The target is a YgiT-type zinc finger protein from Enterococcus, possibly just one domain of it. Its site centers on a helical stretch from Ser46 to Lys57, with Pro20 on a nearby strand.

Target sequence: MYCANCKKEMKDSTTKMEAPGKESTVEVVNIPSSICPNCEAQVVDSITAALVYKSAKKCKEATLDFDKLSGIGIMAGKLSK

The binder is an antibody Fv, starting as: VH: EVQLVESGGGLVQPGKSLKLSCEASGFTFSSYPMHWVRQAPGRGLESVAYISPKGKNIKYADAVKGRFTVSRDNAKNLLFLQMNILKSEDTAMYYCARQSGPLFYWGQGTMVTVSS VL: DIQMTQSPSSLPASLGDRVTINCQASQDIGLGLNWYQQKPGKAPKLLIYYADILNDGVPSRFSGSGSGRDSSFTISSLESEDIGSYYCQQLDELPFTFGPGTKLEIK

The two are predicted to dock like this:
Amino acid sequence: MYCANCKKEMKDSTTKMEAPGKESTVEVVNIPSSICPNCEAQVVDSITAALVYKSAKKCKEATLDFDKLSGIGIMAGKLSK
Amino acid sequence: EVQLVESGGGLVQPGKSLKLSCEASGFTFSSYPMHWVRQAPGRGLESVAYISPKGKNIKYADAVKGRFTVSRDNAKNLLFLQMNILKSEDTAMYYCARQSGPLFYWGQGTMVTVSS
Amino acid sequence: DIQMTQSPSSLPASLGDRVTINCQASQDIGLGLNWYQQKPGKAPKLLIYYADILNDGVPSRFSGSGSGRDSSFTISSLESEDIGSYYCQQLDELPFTFGPGTKLEIK
């Protein structure tokens, strides 16, 4: 994956996102992302972002750890195996 | 509560300029990317411009490149669209929109009519 | 820019009908797609985001599906208040382009 601005190859990273939760805004942490080593722009693919929003919608807690969603019947697709 | 109020529309002759404003309230304006989206009478929605939260990244639709400039004043909670060299095909309702991930929040729009 | 198409452009339907609107992108957009309803003289109303997530306050008769280049939007049983125009919007690359719209009308 290449940065749209810098044309540099991006690196694997993690990020945080805020999403609407069941009762309040949820901070979702440890989300897989790509980051540009030059401009630090971050990208989260749409499948991952959709899982963030779907999981947050059910969440009553203030924080949700994306790493803990693995294996709970939420599939990112067969390629993530 | 998110509120977006567009202003500055009106009737203008071709070749002239017009500056639209959008006043934001009910949220931390500087934390959100903003969009201008337009709709010609009886037509579909068309993206016009995008500006990142701090104003460092900007994108335009091809039809307006070189003629329109989007900007923001984060201290005053204002989004702007400077429209130069206006054409009849620029006649449309202009909406400002706040982006929050996939969620878009829209103003009521301001009408721009370009006619001789 | 990503080109978006919609079919049909106009859709006459009867109350109680199951209605389906299709949207196609010129490249793979994953799940990055929104559906909007618009009434005359009003701003668009977000119904569905990320292809299949129902926005808060939107009736459950509305649904979305699909990924990649092809997505669809369904009203399971048409009600009179569902009359209006429907737009898809891709969220994959700026500018976030819209489909040309589908006008839903009562027969």

Binder residues are labelled heavy or light and numbered sequentially along each chain; unlabelled residues belong to the target. Every structure and outcome here is a computational prediction, not a measurement. Each mutant is built on, and compared with, the running best, initially the starting design.

## Mutant 1

Light Tyr49, in the framework, and light Ile53, in CDR-L2, both pack against Tyr53; light Ile53 also meets Lys54. What do light Tyr49Trp and Ile53Trp do?

Result: The mutant ranks lower, with no reliable binding pose. Two bulky indoles may crowd the helix.

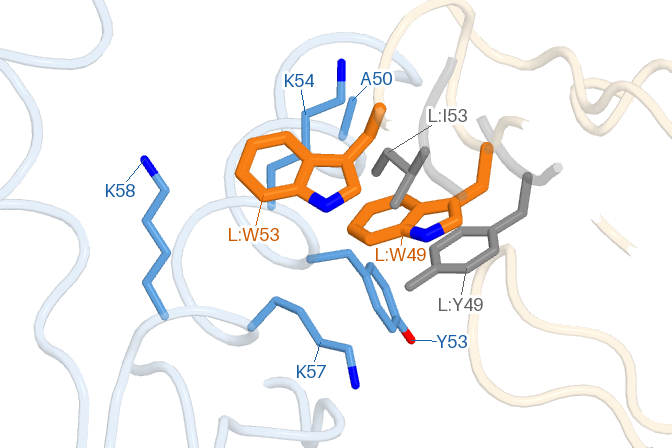
Light Tyr49Trp and Ile53Trp near Tyr53, Lys54 and Lys57, with old side chains gray, new ones orange and target residues blue. Each close-up shows one of several predicted models, with close polar atoms joined by dashes; only those that persist from model to model count as bonds in the text.

## Mutant 2

Light Tyr49 touches Tyr53, while light Tyr50 covers Ala49, Ala50 and Tyr53. How do light Tyr49Ile and Tyr50Phe fare?

Result: Predicted affinity is lower, and placement is uncertain. Losing one ring and both hydroxyls may spoil the fit around Tyr53.

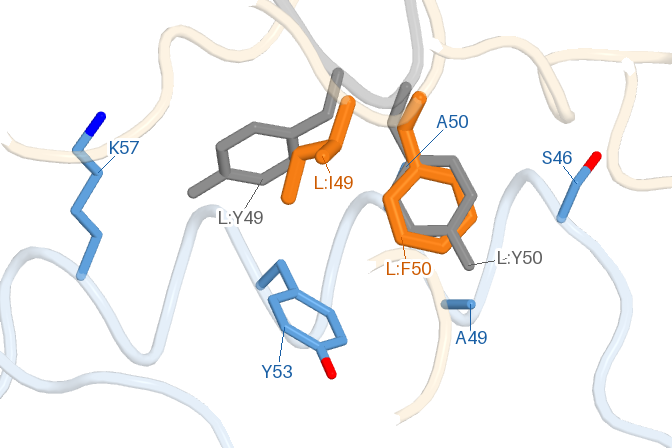
Light Tyr49Ile and Tyr50Phe near Ala49, Ala50 and Tyr53.

## Mutant 3

Heavy Pro102, in CDR-H3, rests on Tyr53. Light Leu31, in CDR-L1, packs against Ser46 and Ile47 and makes a backbone hydrogen bond with Ser46. What follows from heavy Pro102Gln with light Leu31Trp?

Result: The pair is predicted to be damaging, leaving no dependable pose. Glutamine may loosen the loop, or tryptophan may be too large.

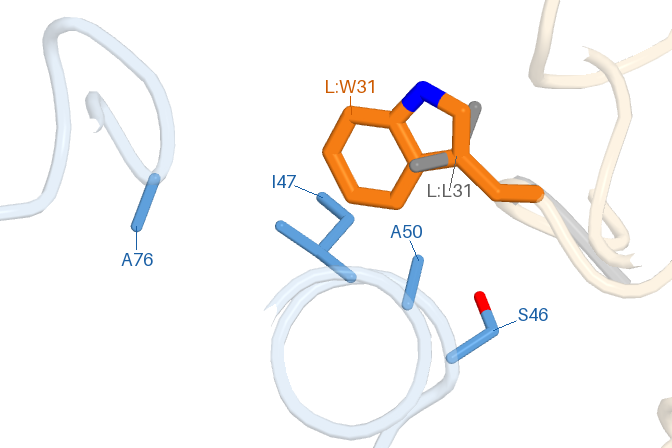
Light Leu31Trp, overlaid on the earlier pose, near Ser46 and Ile47.

## Mutant 4

Light Ile29 grazes Ser46, and light Asp52 forms a salt bridge with Lys54. How do light Ile29Ser and Asp52Ala compare?

Result: They are computed to be unfavorable, and the docking is unresolved. Alanine cannot pair with lysine, and serine may support CDR-L1 poorly.

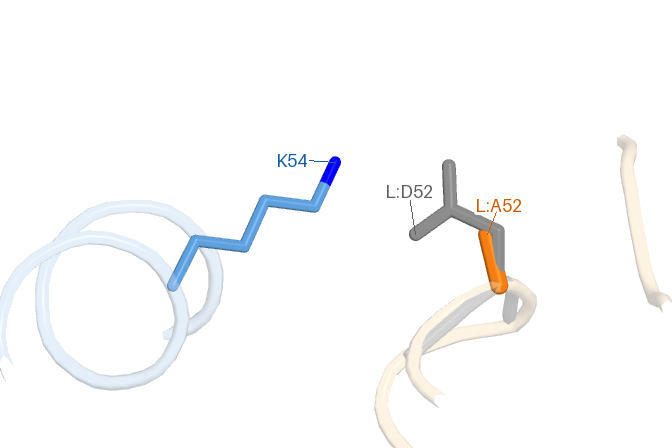
Light Asp52Ala, overlaid on the earlier pose, near Lys54.

## Mutant 5

Light Gly32 brushes Ser46, and light Leu54 has a backbone hydrogen bond to Lys57. What about light Gly32Asp with Leu54Phe?

Result: This mutant ranks lower and lacks a trustworthy pose. Aspartate might be repelled by Asp45, or phenylalanine might distort CDR-L2.

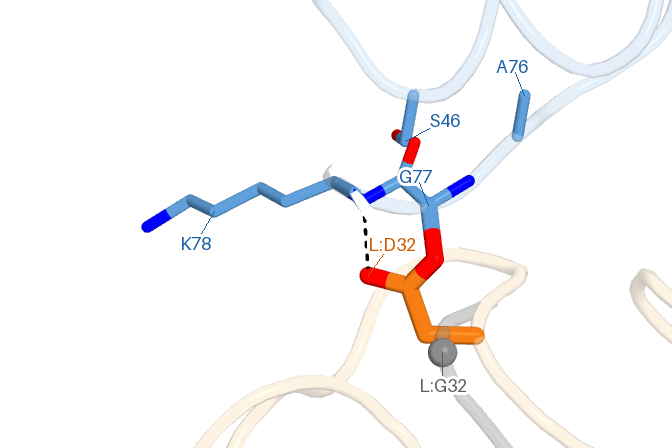
Light Gly32Asp near Ser46, Ala76 and Lys78.

## Mutant 6

Light Ile29 has only marginal contact with Ser46. What does light Ile29Asp do alone?

Result: Predicted affinity is lower, with no clear pose. This position commonly anchors CDR-L1 in the antibody core, so both polar replacements may unsettle the loop.

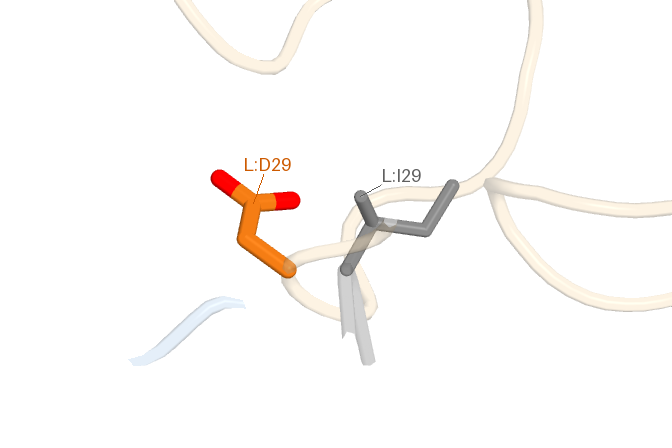
Light Ile29Asp, with no target residue close enough to draw.

## Mutant 7

Heavy Leu103 packs against Pro20, and light Gly32 skims Ser46. How do heavy Leu103Phe and light Gly32Arg fare?

Result: The pair is predicted to be advantageous and becomes the running best. Heavy Phe103 keeps the Pro20 contact. Light Arg32 hydrogen bonds to the Val44 backbone and packs against Ser46, which light Tyr50 now also meets. Arginine's reach and the ring's fit on proline could each contribute.

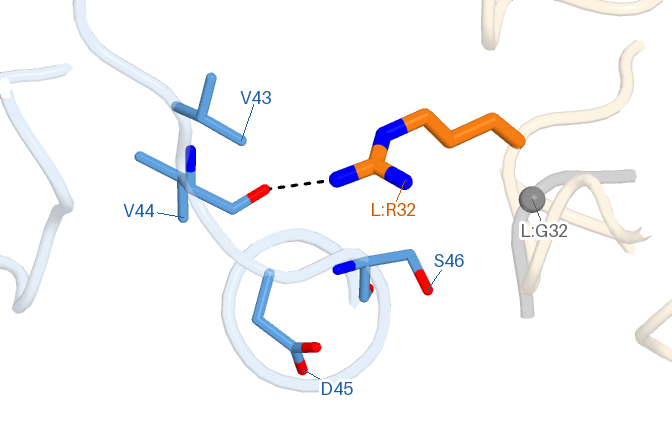
Light Gly32Arg near Val44, Asp45 and Ser46.

## Mutant 8

Heavy Asn57, in CDR-H2, lightly touches Asn5, as heavy Gly101 does Tyr53. What comes of heavy Asn57Thr and Gly101Gln?

Result: They are computed to be unfavorable, with uncertain placement. Such faint contacts explain little, though CDR-H3 may need glycine's flexibility.

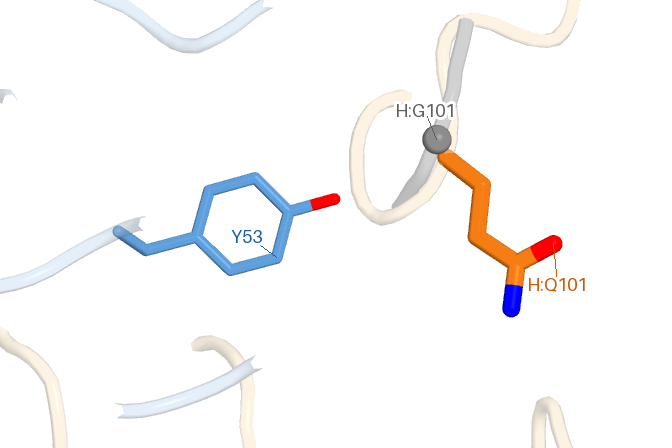
Heavy Gly101Gln near Tyr53.

## Mutant 9

Light Gly30 grazes Ser46, while light Ile53 now lies against Ala50, Lys54 and Lys57. What do light Gly30Glu and Ile53Thr do?

Result: The mutant ranks far lower, and no convincing pose emerges. Threonine offers less nonpolar surface to the lysine stems, and glutamate may strain CDR-L1.

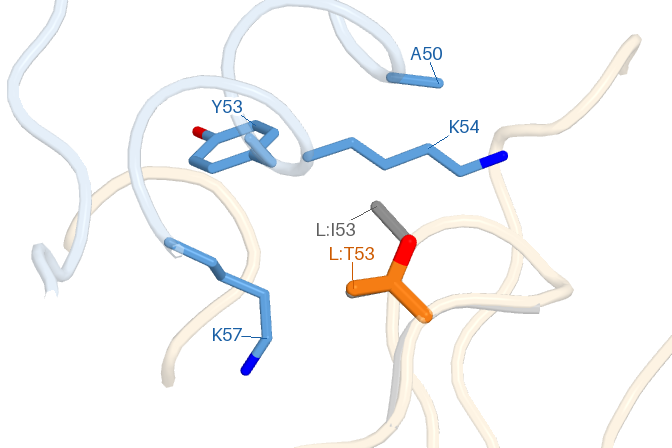
Light Ile53Thr, overlaid on the earlier pose, near Ala50, Tyr53, Lys54 and Lys57.

## Mutant 10

Heavy Tyr32, in CDR-H1, has no steady target contact, whereas light Ile53 sits on the helix. What if heavy Tyr32Phe accompanies light Ile53Thr?

Result: Predicted affinity is much lower, again without a reliable pose. The shared threonine is the likelier cause, although it is never tested alone.

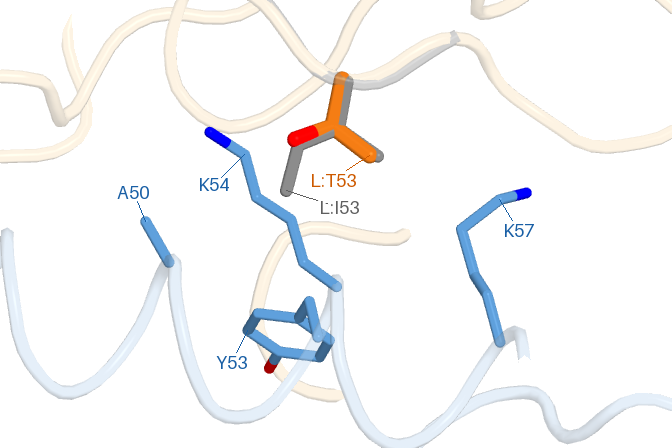
Light Ile53Thr, overlaid on the earlier pose, beside Ala50, Lys54 and Lys57.

## Mutant 11

Heavy Tyr32 lacks a steady target partner, and light Asp52 pairs with Lys54. How does heavy Tyr32Phe fare with light Asp52Lys?

Result: The combination is predicted to be severely damaging, and its docking is unresolved. Charge reversal probably replaces attraction to Lys54 with repulsion, though the heavy swap may contribute.

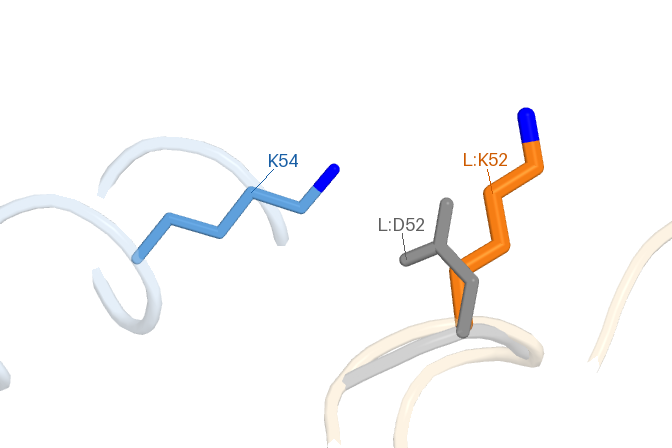
Light Asp52Lys, overlaid on the earlier pose, near Lys54.

## Mutant 12

Light Glu93 and Phe96, in CDR-L3, make no consistent target contact. What follows from light Glu93Ser and Phe96Val?

Result: The mutant ranks higher and becomes the running best. Neither new residue steadily touches the target, so contacts do not explain the gain.

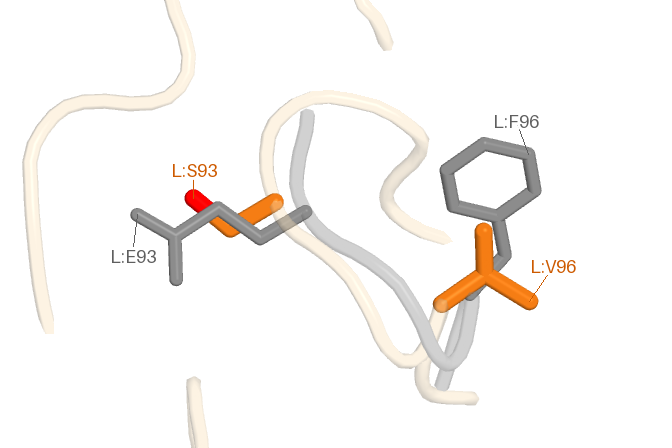
Light Glu93Ser and Phe96Val, with no target residue close enough to draw.

## Mutant 13

Heavy Phe103 covers Pro20, and light Ile53 here meets Tyr53, Lys54 and Lys57. How do heavy Phe103Ile and light Ile53Trp compare?

Result: They are computed to be strongly unfavorable, with no dependable pose. Tryptophan may again crowd the helix, and branched isoleucine may fit Pro20 poorly.

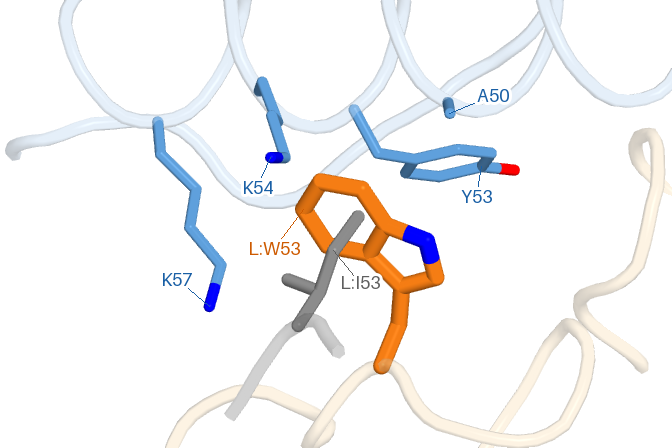
Light Ile53Trp near Tyr53, Lys54 and Lys57.

## Mutant 14

Light Leu91, in CDR-L3, has no lasting contact with the target. What does light Leu91Phe do?

Result: Predicted affinity is higher, and the swap joins the running best. Phenylalanine makes no steady target contact either; it may help indirectly by bracing neighboring loops.

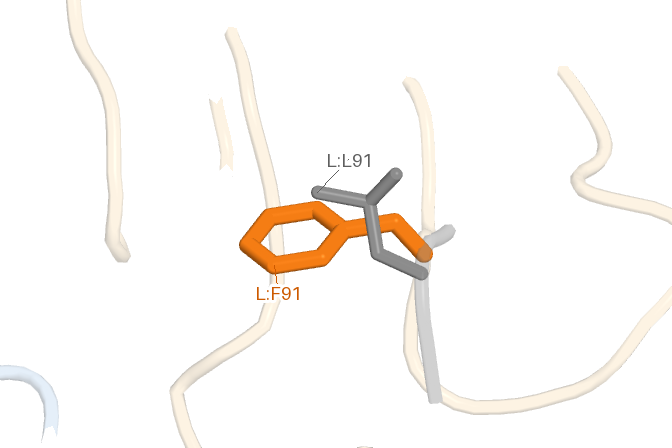
Light Leu91Phe, with no target residue close enough to draw.

## Mutant 15

Light Tyr50 spans Ser46, Ala49, Ala50 and Tyr53, while light Asp56 forms a salt bridge with Lys57. What about light Tyr50Leu and Asp56Gln?

Result: This mutant ranks far lower and cannot be placed reliably. It gives up both a broad ring and a charge pair, and either could matter.

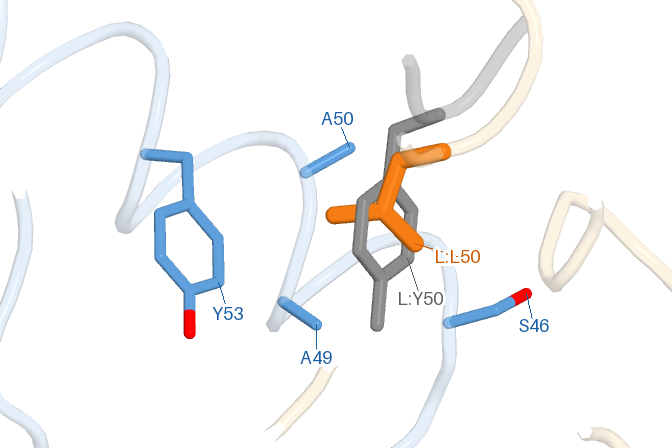
Light Tyr50Leu near Ser46, Ala49, Ala50 and Tyr53.

## Mutant 16

Light Arg32 bonds to the Val44 backbone and packs against Ser46; light Asp52 pairs with Lys54. How do light Arg32Asn and Asp52Leu fare?

Result: They are predicted to be highly damaging. Light Asn32 only brushes Ser46, and light Leu52 meets Leu79 and Ser80 instead of Lys54. Light Tyr50 loses Ser46, and light Ile53 loses Tyr53. The new packing apparently cannot replace the lost contacts.

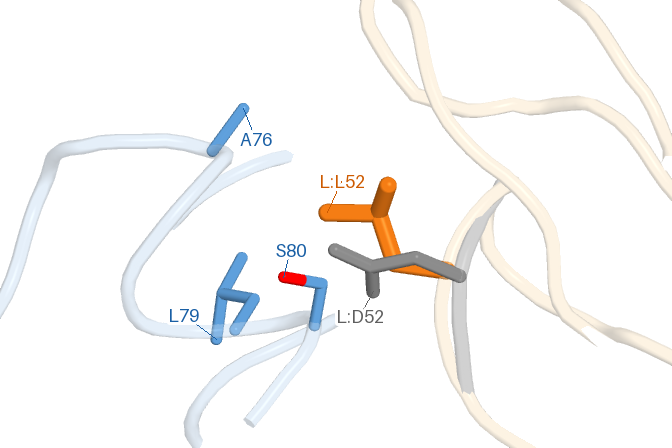
Light Asp52Leu near Leu79 and Ser80, with the old binder overlaid on the new pose.

## Mutant 17

Heavy Asn57 grazes Asn5, while light Leu31 holds Ser46 and Ile47. What do heavy Asn57Lys and light Leu31Ser do?

Result: Predicted affinity is much lower. Heavy Lys57 finds no steady partner, and light Ser31 keeps only a faint touch on Ser46, losing the backbone hydrogen bond and Ile47. Leucine's nonpolar bulk probably helps seat this loop.

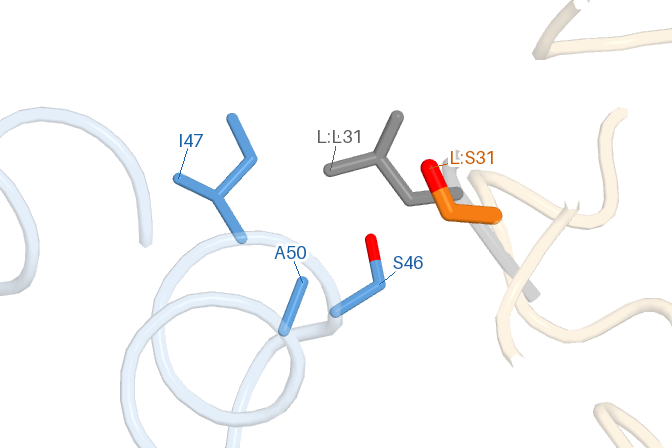
Light Leu31Ser near Ser46, Ile47 and Ala50.

## The overall best

Mutant 14 is the overall best, carrying heavy Leu103Phe and light Gly32Arg, Leu91Phe, Glu93Ser and Phe96Val. It ranks far higher than the start, and its predicted interface is moderately confident.

Final sequence: VH: EVQLVESGGGLVQPGKSLKLSCEASGFTFSSYPMHWVRQAPGRGLESVAYISPKGKNIKYADAVKGRFTVSRDNAKNLLFLQMNILKSEDTAMYYCARQSGPFFYWGQGTMVTVSS VL: DIQMTQSPSSLPASLGDRVTINCQASQDIGLRLNWYQQKPGKAPKLLIYYADILNDGVPSRFSGSGSGRDSSFTISSLESEDIGSYYCQQFDSLPVTFGPGTKLEIK

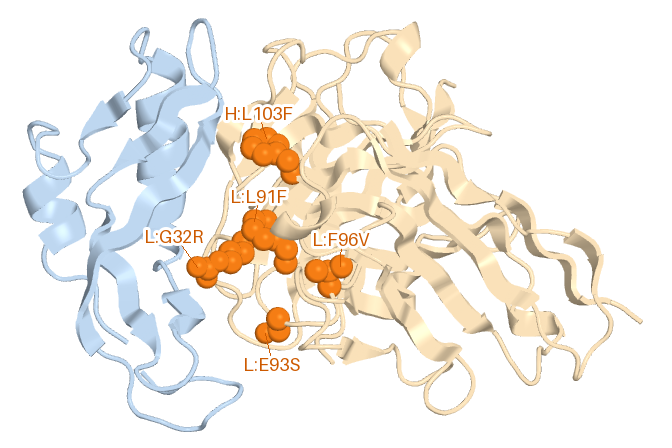
The final complex, with the target pale blue, the binder pale orange and side chains that differ from the start as orange spheres.

## What this target wants

Most swaps come in pairs, so individual preferences are largely inferred. The predictions favor ring-rich packing around Tyr53, supplied by light Tyr49 and Tyr50 and heavy Pro102 and Phe103, the last also covering Pro20. They favor medium-sized aliphatic side chains at light 31, against Ser46 and Ile47, and at light 53, against Tyr53 and the two lysines.

Polar contacts flank this packing: a long hydrogen bond donor, light Arg32, reaches the Val44 backbone, while acidic light Asp52 and Asp56 pair with Lys54 and Lys57. The backbones of light Leu31 and Leu54 add hydrogen bonds. Away from direct contact, the predictions favor light Ile29 and Phe91, and light Ser93 with Val96.

They argue against tryptophan or small polar residues at light 31 and 53, polar residues at light 29, replacing the two light tyrosines, and removing or reversing the negative charges that face the lysines.